Designing a Minibinder for the Head-to-Tail Stopper

The binding site on the head-to-tail stopper posed a problem of mixed chemistry. A helix and neighboring strands presented aliphatic and aromatic side chains bordered by charged ones, so a binder had to cover a greasy surface while accommodating its polar rim. All structures and binding effects described here were computed, not measured.

Target sequence: MTDIYDRAKATAARMLAPRSKGGKGLELSLLRVTTGEYDPESGTTPVTTAQFDGSGFRENYNQRDIDGSRIKQGDVKILISPLLLDGTDTPQPISQDKIQFDGDTYTVQNVDPWDYAGLAVGFSVQARK

Starting binder, 68 residues: DDEELEEAFDLIEKIKEAITRNERADEEVKKLLKNLLKLFKIFLRQGGSPDFEKYYEEFKELYEEITQ

The two are predicted to dock like this:
Amino acid sequence: MTDIYDRAKATAARMLAPRSKGGKGLELSLLRVTTGEYDPESGTTPVTTAQFDGSGFRENYNQRDIDGSRIKQGDVKILISPLLLDGTDTPQPISQDKIQFDGDTYTVQNVDPWDYAGLAVGFSVQARK
Amino acid sequence: DDEELEEAFDLIEKIKEAITRNERADEEVKKLLKNLLKLFKIFLRQGGSPDFEKYYEEFKELYEEITQ
């Protein structure tokens, strides 16, 4: 019998899937920049950007909740599927990751993972342009 | 359409309250189901009416599991 956490993950992934795959989400890209070690022979420091293509929803914060300190005007909540478009697990977003969503690029401010018994069921991300 | 959506939201709130008052289920499981109900409300606002019965049945099955 499938575990309740596995079933919840599958349900969340179906709802958050892009519309082309039967969900109501939009495709998004999670971008993570990695800086390597300085190479004295080349005089450069390598920079690699990893891209993870997934899907999710964007939701506005209620005006009542915008306090100008933790949650600023223009901040959005992005609900990110536990699965990437290729069906592999979405890596947990971290602060300063970038999200390309619906033609906009956001910086991750805060991450609230929906992680139950070691299984990520989704991610709620506070994002800022 | 508006009446159906309003009925669905009312039902979701009743399920949420039942989950909150359930003393047998683990608190982590209750939090999981409440987060899924929140996602379901957002899904319905995105025009999920044609898919309502499919996802409602899935939530009902999950809820019944925590009440056992």

The binder faced the site with its second and third helices. Each step was compared with the parent sequence, the best design up to that point.

1. Changing binder Gln46 to Glu and Leu62 to Asp was predicted to weaken binding greatly. Gln46 had rested on target Phe57, and Leu62 on target Ile4 and Arg7. Carboxylates probably suited these packing positions poorly, although the variant could not be placed reliably.

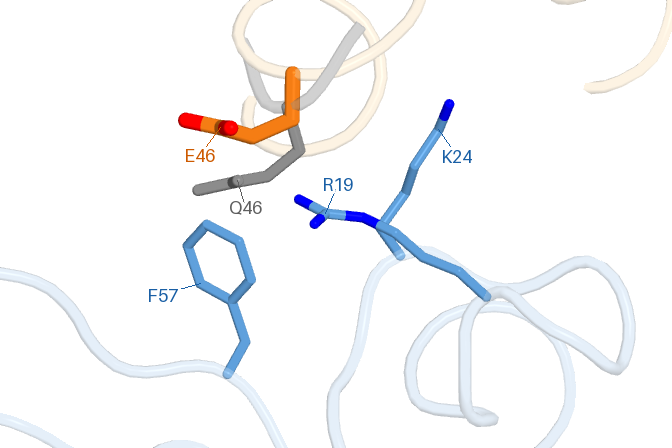
Gln46 to Glu near target Arg19, Lys24 and Phe57, with the old side chain gray, the new one orange and target residues blue. Only one of the repeated predictions is pictured each time, with dashes for its possible hydrogen bonds; the text follows the consensus of the predictions, so the two can differ.

2. Asp51 to Lys, in a binder loop, made binding far less likely, by the model. Aspartate had formed a salt bridge with target Lys24. Charge reversal plausibly turned attraction into repulsion, but the variant's position was uncertain.

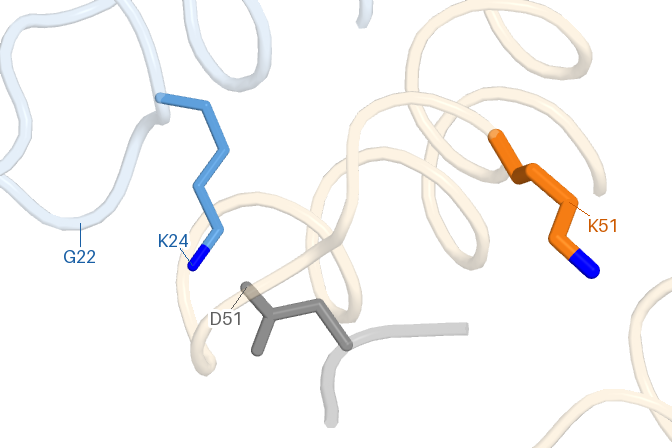
Asp51 to Lys, overlaid on the earlier pose, near target Gly22 and Lys24.

3. The loop substitution Gly47 to Lys was predicted to destabilize the complex. Glycine had grazed target Lys24, whereas lysine found no lasting partner, and binder Leu39 and Phe43 lost contact with target Phe57. The loop may have needed glycine's flexibility.

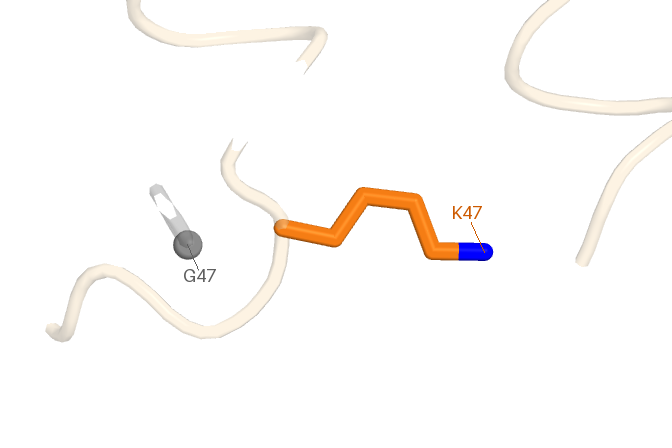
Gly47 to Lys, with no target residue near enough to draw.

4. Together, Lys38 to Met and Gly48 to Lys weakened predicted binding. Met38, on the second helix, removed a like charge near target Lys77 and met target Leu79 and Trp114. Lys48 lost glycine's light touch on target Lys24, so a cost in the loop may have outweighed the new packing.

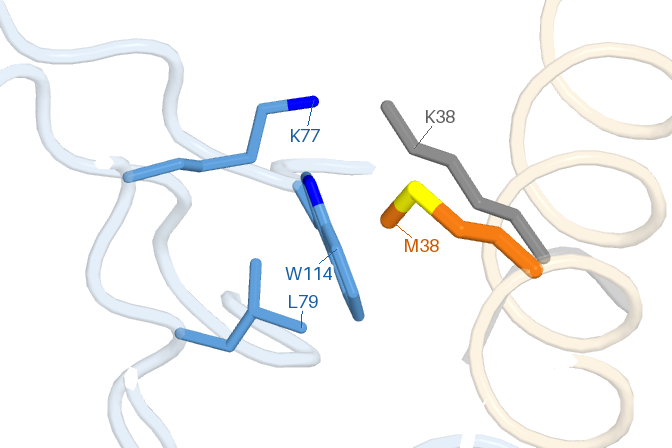
Lys38 to Met beside target Lys77, Leu79 and Trp114.

5. With Glu28 to Ile and Asp51 to Tyr, the design was less likely to bind, by the model. Ile28 lay against target Tyr5 and Tyr116 but could not keep glutamate's hydrogen bond to the backbone of target Ala117. Tyr51 gave up the salt bridge to target Lys24. Added hydrophobic contact apparently did not repay these polar losses.

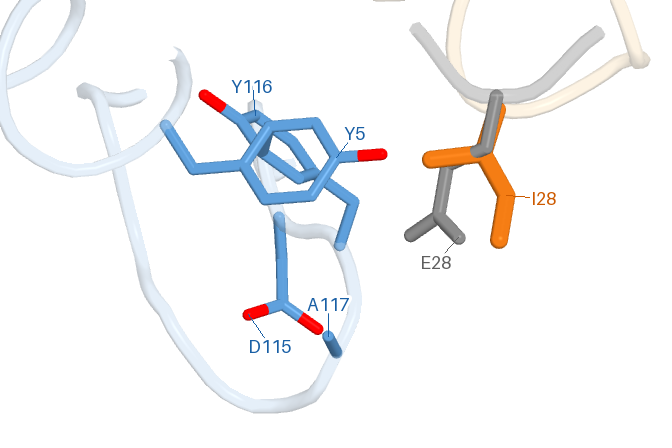
Glu28 to Ile among target Tyr5, Tyr116 and Ala117.

6. Combining Leu32 to Phe, Gln46 to Asp, Asp51 to Glu and Ile66 to Val was predicted to weaken binding. Target Tyr116 lost its contacts with binder positions 31, 32 and 35, perhaps because of the bulkier Phe32. Asp46 paired with target Arg19 and Val66 met target Ile4, but Glu51 did not preserve the bridge to target Lys24.

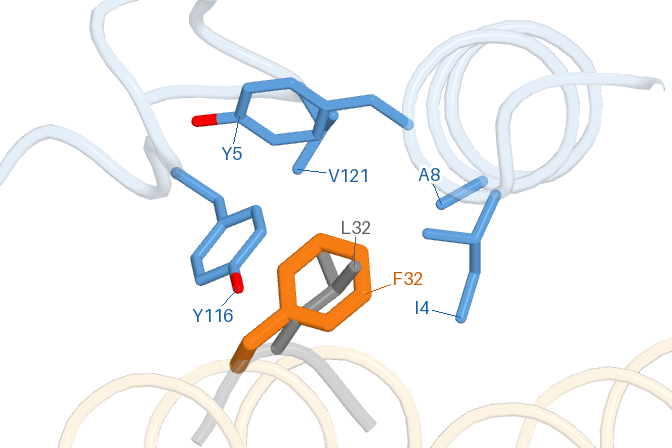
Leu32 to Phe among target Tyr5, Ala8, Tyr116 and Val121.

7. Phe43 to Tyr, on the second helix, was predicted to strengthen binding and entered the parent sequence. The ring still lay against target Met15, Lys24 and Phe57, while binder Gln46 gained contact with target Lys24, and binder Tyr55 with target Thr11. A hydroxyl-bearing ring may have suited this border between nonpolar and polar surface.

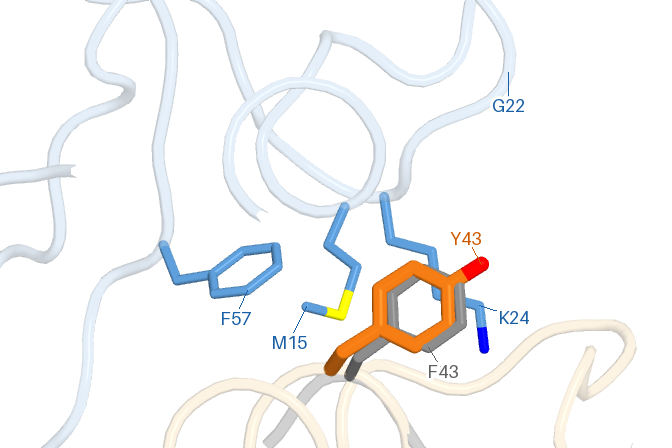
Phe43 to Tyr beside target Met15, Lys24 and Phe57.

8. Leu32 to Met, Leu39 to Ile, Phe40 to Ile and Gly47 to His destabilized the modelled complex. Ile40 still touched target Met15, but Ile39 no longer reached target Phe57, and His47 lost glycine's backbone hydrogen bond to target Lys24. The whole binder shifted, obscuring each substitution's role.

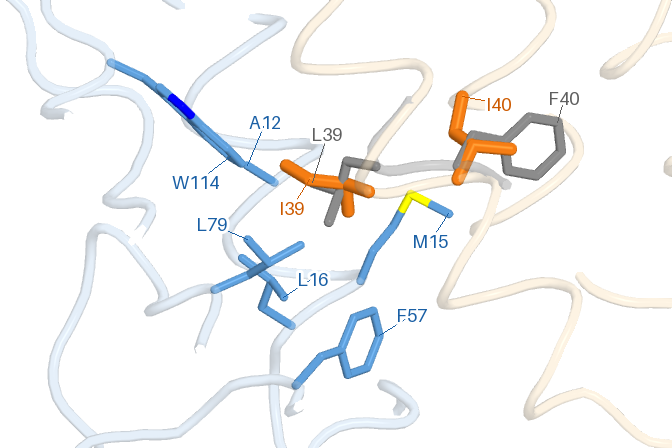
Leu39 to Ile and Phe40 to Ile near target Met15, Phe57 and Trp114.

9. Asp2 to Arg, Leu32 to Val, Leu62 to Met and Glu65 to Gln stabilized the modelled complex, and all were carried forward. On the third helix, flexible Met62 extended leucine's packing to target Thr11. Gln65 exchanged a salt bridge with target Arg7 for hydrogen bonds to that residue and the target Thr2 backbone, while resting on target Met1 and Ile4. Val32 covered less of the target than leucine had, and Arg2 had no steady partner. The third helix offered a plausible explanation, though no substitution was isolated.

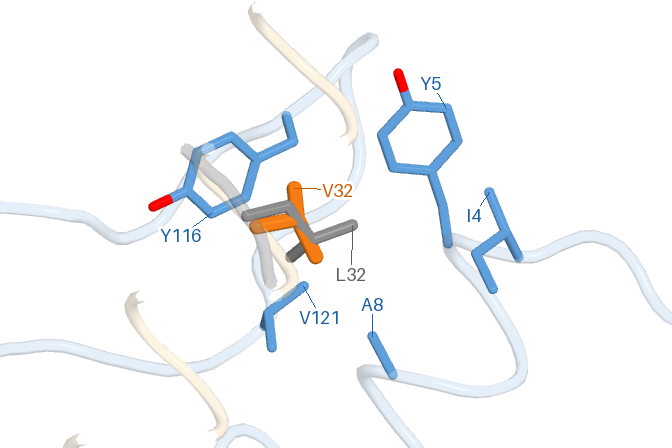
Leu32 to Val among target Tyr5, Ala8, Tyr116 and Val121.

10. Predicted binding weakened with Ile42 to Met and Leu44 to Met. Position 42 still met target Phe57, Glu59 and Leu79, and position 44 remained outside the interface. The contacts did not explain the decline.

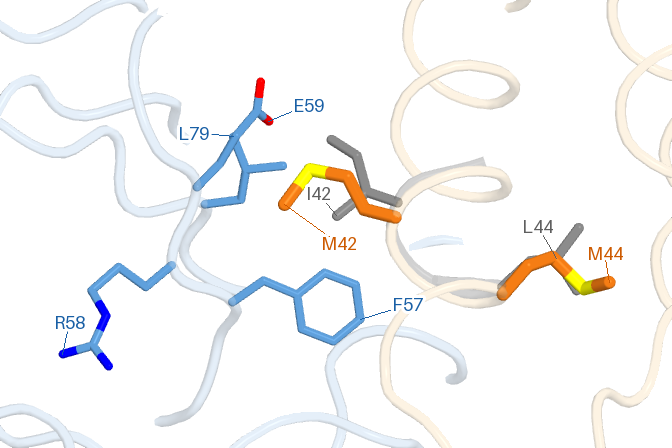
Ile42 to Met and Leu44 to Met, with target Phe57, Glu59 and Leu79.

11. Leu39 to Phe, Pro50 to Lys, Met62 to Ile and Gln68 to Tyr were predicted to destabilize the complex severely. Phe39 reached target Leu79 and Gly122 but left Met15 and Phe57, suggesting that a ring fitted awkwardly at the center. Ile62 lost target Thr11, and neither new loop residue engaged the target.

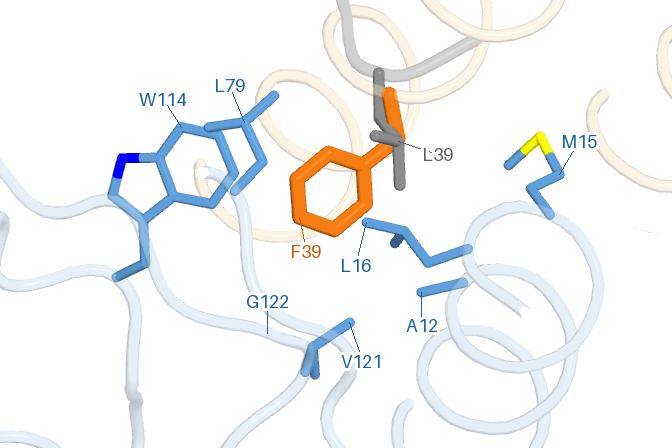
Leu39 to Phe among target Ala12, Met15, Leu79 and Trp114.

12. Tyr43 to Ile made binding less likely, by the model. Isoleucine retained target Met15 and Lys24 but lost Phe57, and binder Gln46 lost a backbone hydrogen bond with target Arg19. Hydrophobicity alone seemed a poor replacement for an aromatic ring's shape.

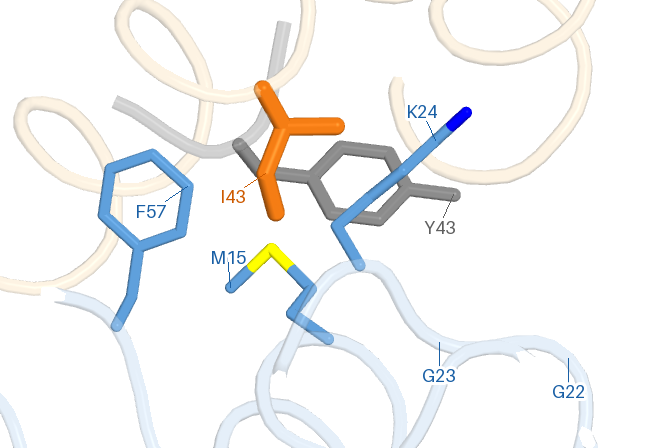
Tyr43 to Ile beside target Met15, Lys24 and Phe57.

13. Leu36 to Phe was predicted to weaken binding sharply. Leucine had nestled against Ala8, Thr11, Ala12 and Met15 of the target helix, of which phenylalanine kept only Thr11. Hydrogen bonds to target Tyr116 and Ala117 also disappeared. The ring was probably too large for this close approach between helices.

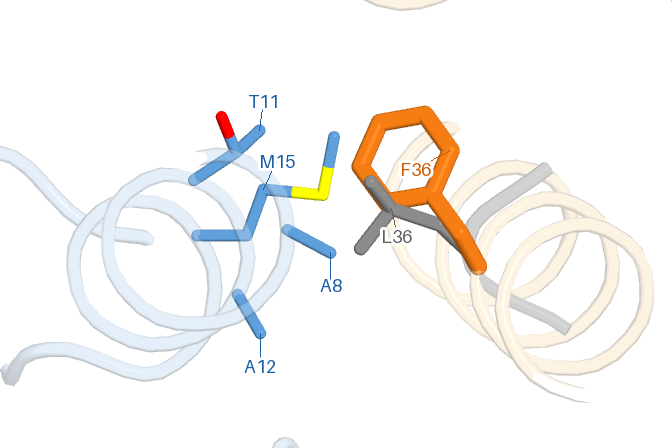
Leu36 to Phe facing target Ala8, Thr11, Ala12 and Met15.

14. A variant carrying Tyr43 to Leu, Gly47 to Val, Tyr55 to Met and Ile66 to Leu was far less likely to bind, by the model. Leu43 kept the ring's neighbors, but backbone hydrogen bonds with target Arg19 and Lys24 vanished. Met55 lost target Thr11, and Leu66 only brushed target Ile4. These losses may have accumulated.

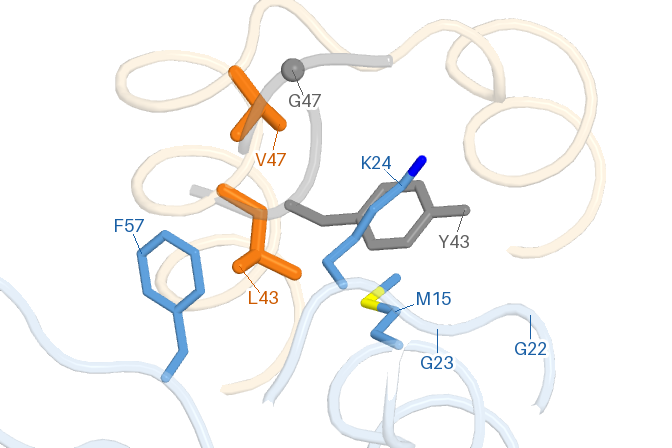
Tyr43 to Leu and Gly47 to Val near target Met15, Lys24 and Phe57.

15. Ser49 to Met left predicted binding essentially unchanged and was not retained. Neither side chain made lasting contact with the target from this loop position.

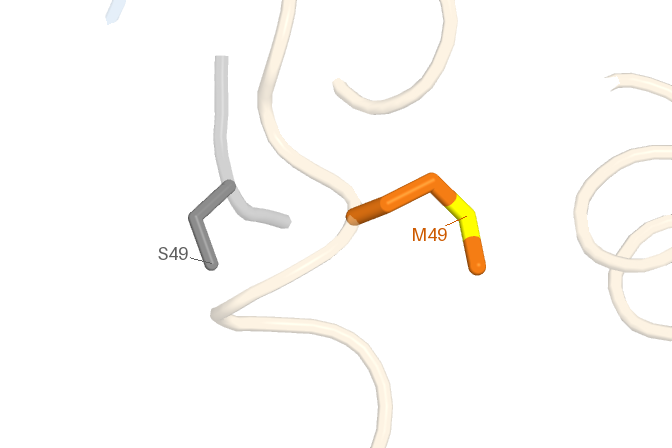
Ser49 to Met, with the old binder overlaid on the new pose and no target residue near enough to draw.

16. With Glu28 to Gln and Val32 to Thr, the modelled complex was about as stable as before, and the parent sequence stood. The hydrogen bond from position 28 moved along the target backbone from Ala117 to Asp115. Thr32, similar in shape to valine, traded target Tyr5 and Tyr116 for Val121. This region apparently tolerated alternative arrangements.

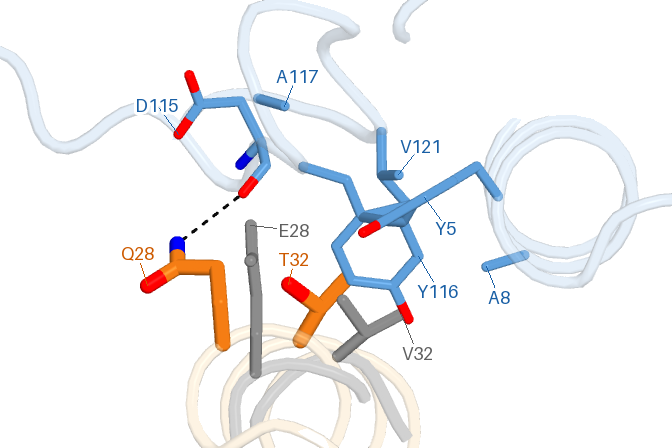
Glu28 to Gln and Val32 to Thr near target Asp115, Tyr116, Ala117 and Val121.

17. Leu39 to Ala and Ile42 to Val were predicted to strengthen binding, and both were kept. Ala39 gave up target Ala12, Met15, Leu16 and Phe57, retaining Trp114, while Val42 retained only target Phe57. Elsewhere, binder Lys31 formed a salt bridge with target Asp112, and binder Val32 reached target Trp114 and Asp115. Smaller side chains may have let the second helix settle better against the target strands.

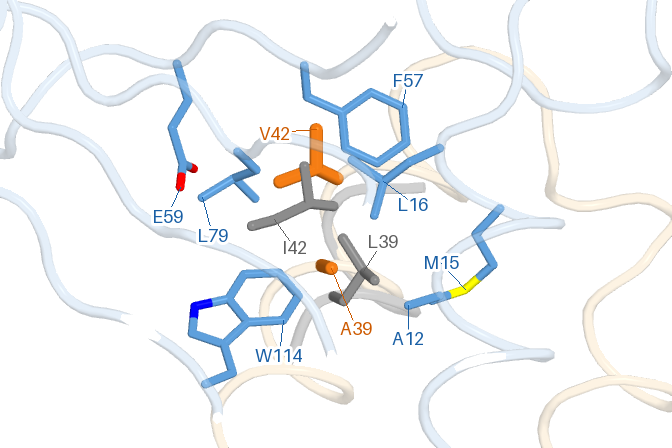
Leu39 to Ala and Ile42 to Val near target Met15, Phe57, Leu79 and Trp114.

Step 17 gave the best design, predicted to bind far more strongly than the starting one. It combined the substitutions from steps 7, 9 and 17.

Final binder: DREELEEAFDLIEKIKEAITRNERADEEVKKVLKNLLKAFKVYLRQGGSPDFEKYYEEFKEMYEQITQ

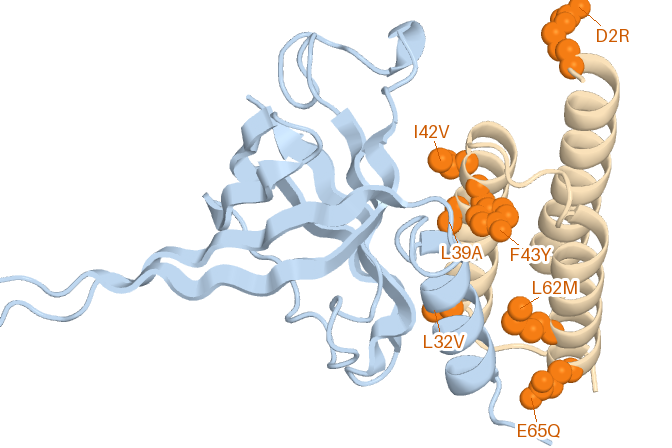
The final complex, with the target pale blue, the binder pale orange and side chains that differ from the start as orange spheres.

The predictions favored a hydrophobic second helix without excess bulk: Leu36 against the target helix, and compact Val32, Ala39 and Val42 toward target Trp114 and Phe57. Binder position 43 did best with an aromatic ring, particularly tyrosine. On the third helix, they favored flexible Met62 and hydrogen-bonding Gln65 against the target's N-terminal region. Around the rim, binder Lys31, Glu58 and Glu61 complemented target Asp112, Arg14 and Arg7, respectively. The preferences at binder positions 32, 39, 42, 62 and 65 rested only on combined substitutions.

The predictions disfavored phenylalanine at binder position 36, replacement of Gly47, and a positive charge at position 51 near target Lys24. Less directly, they also argued against rings at binder positions 32 and 39 and a carboxylate at 62.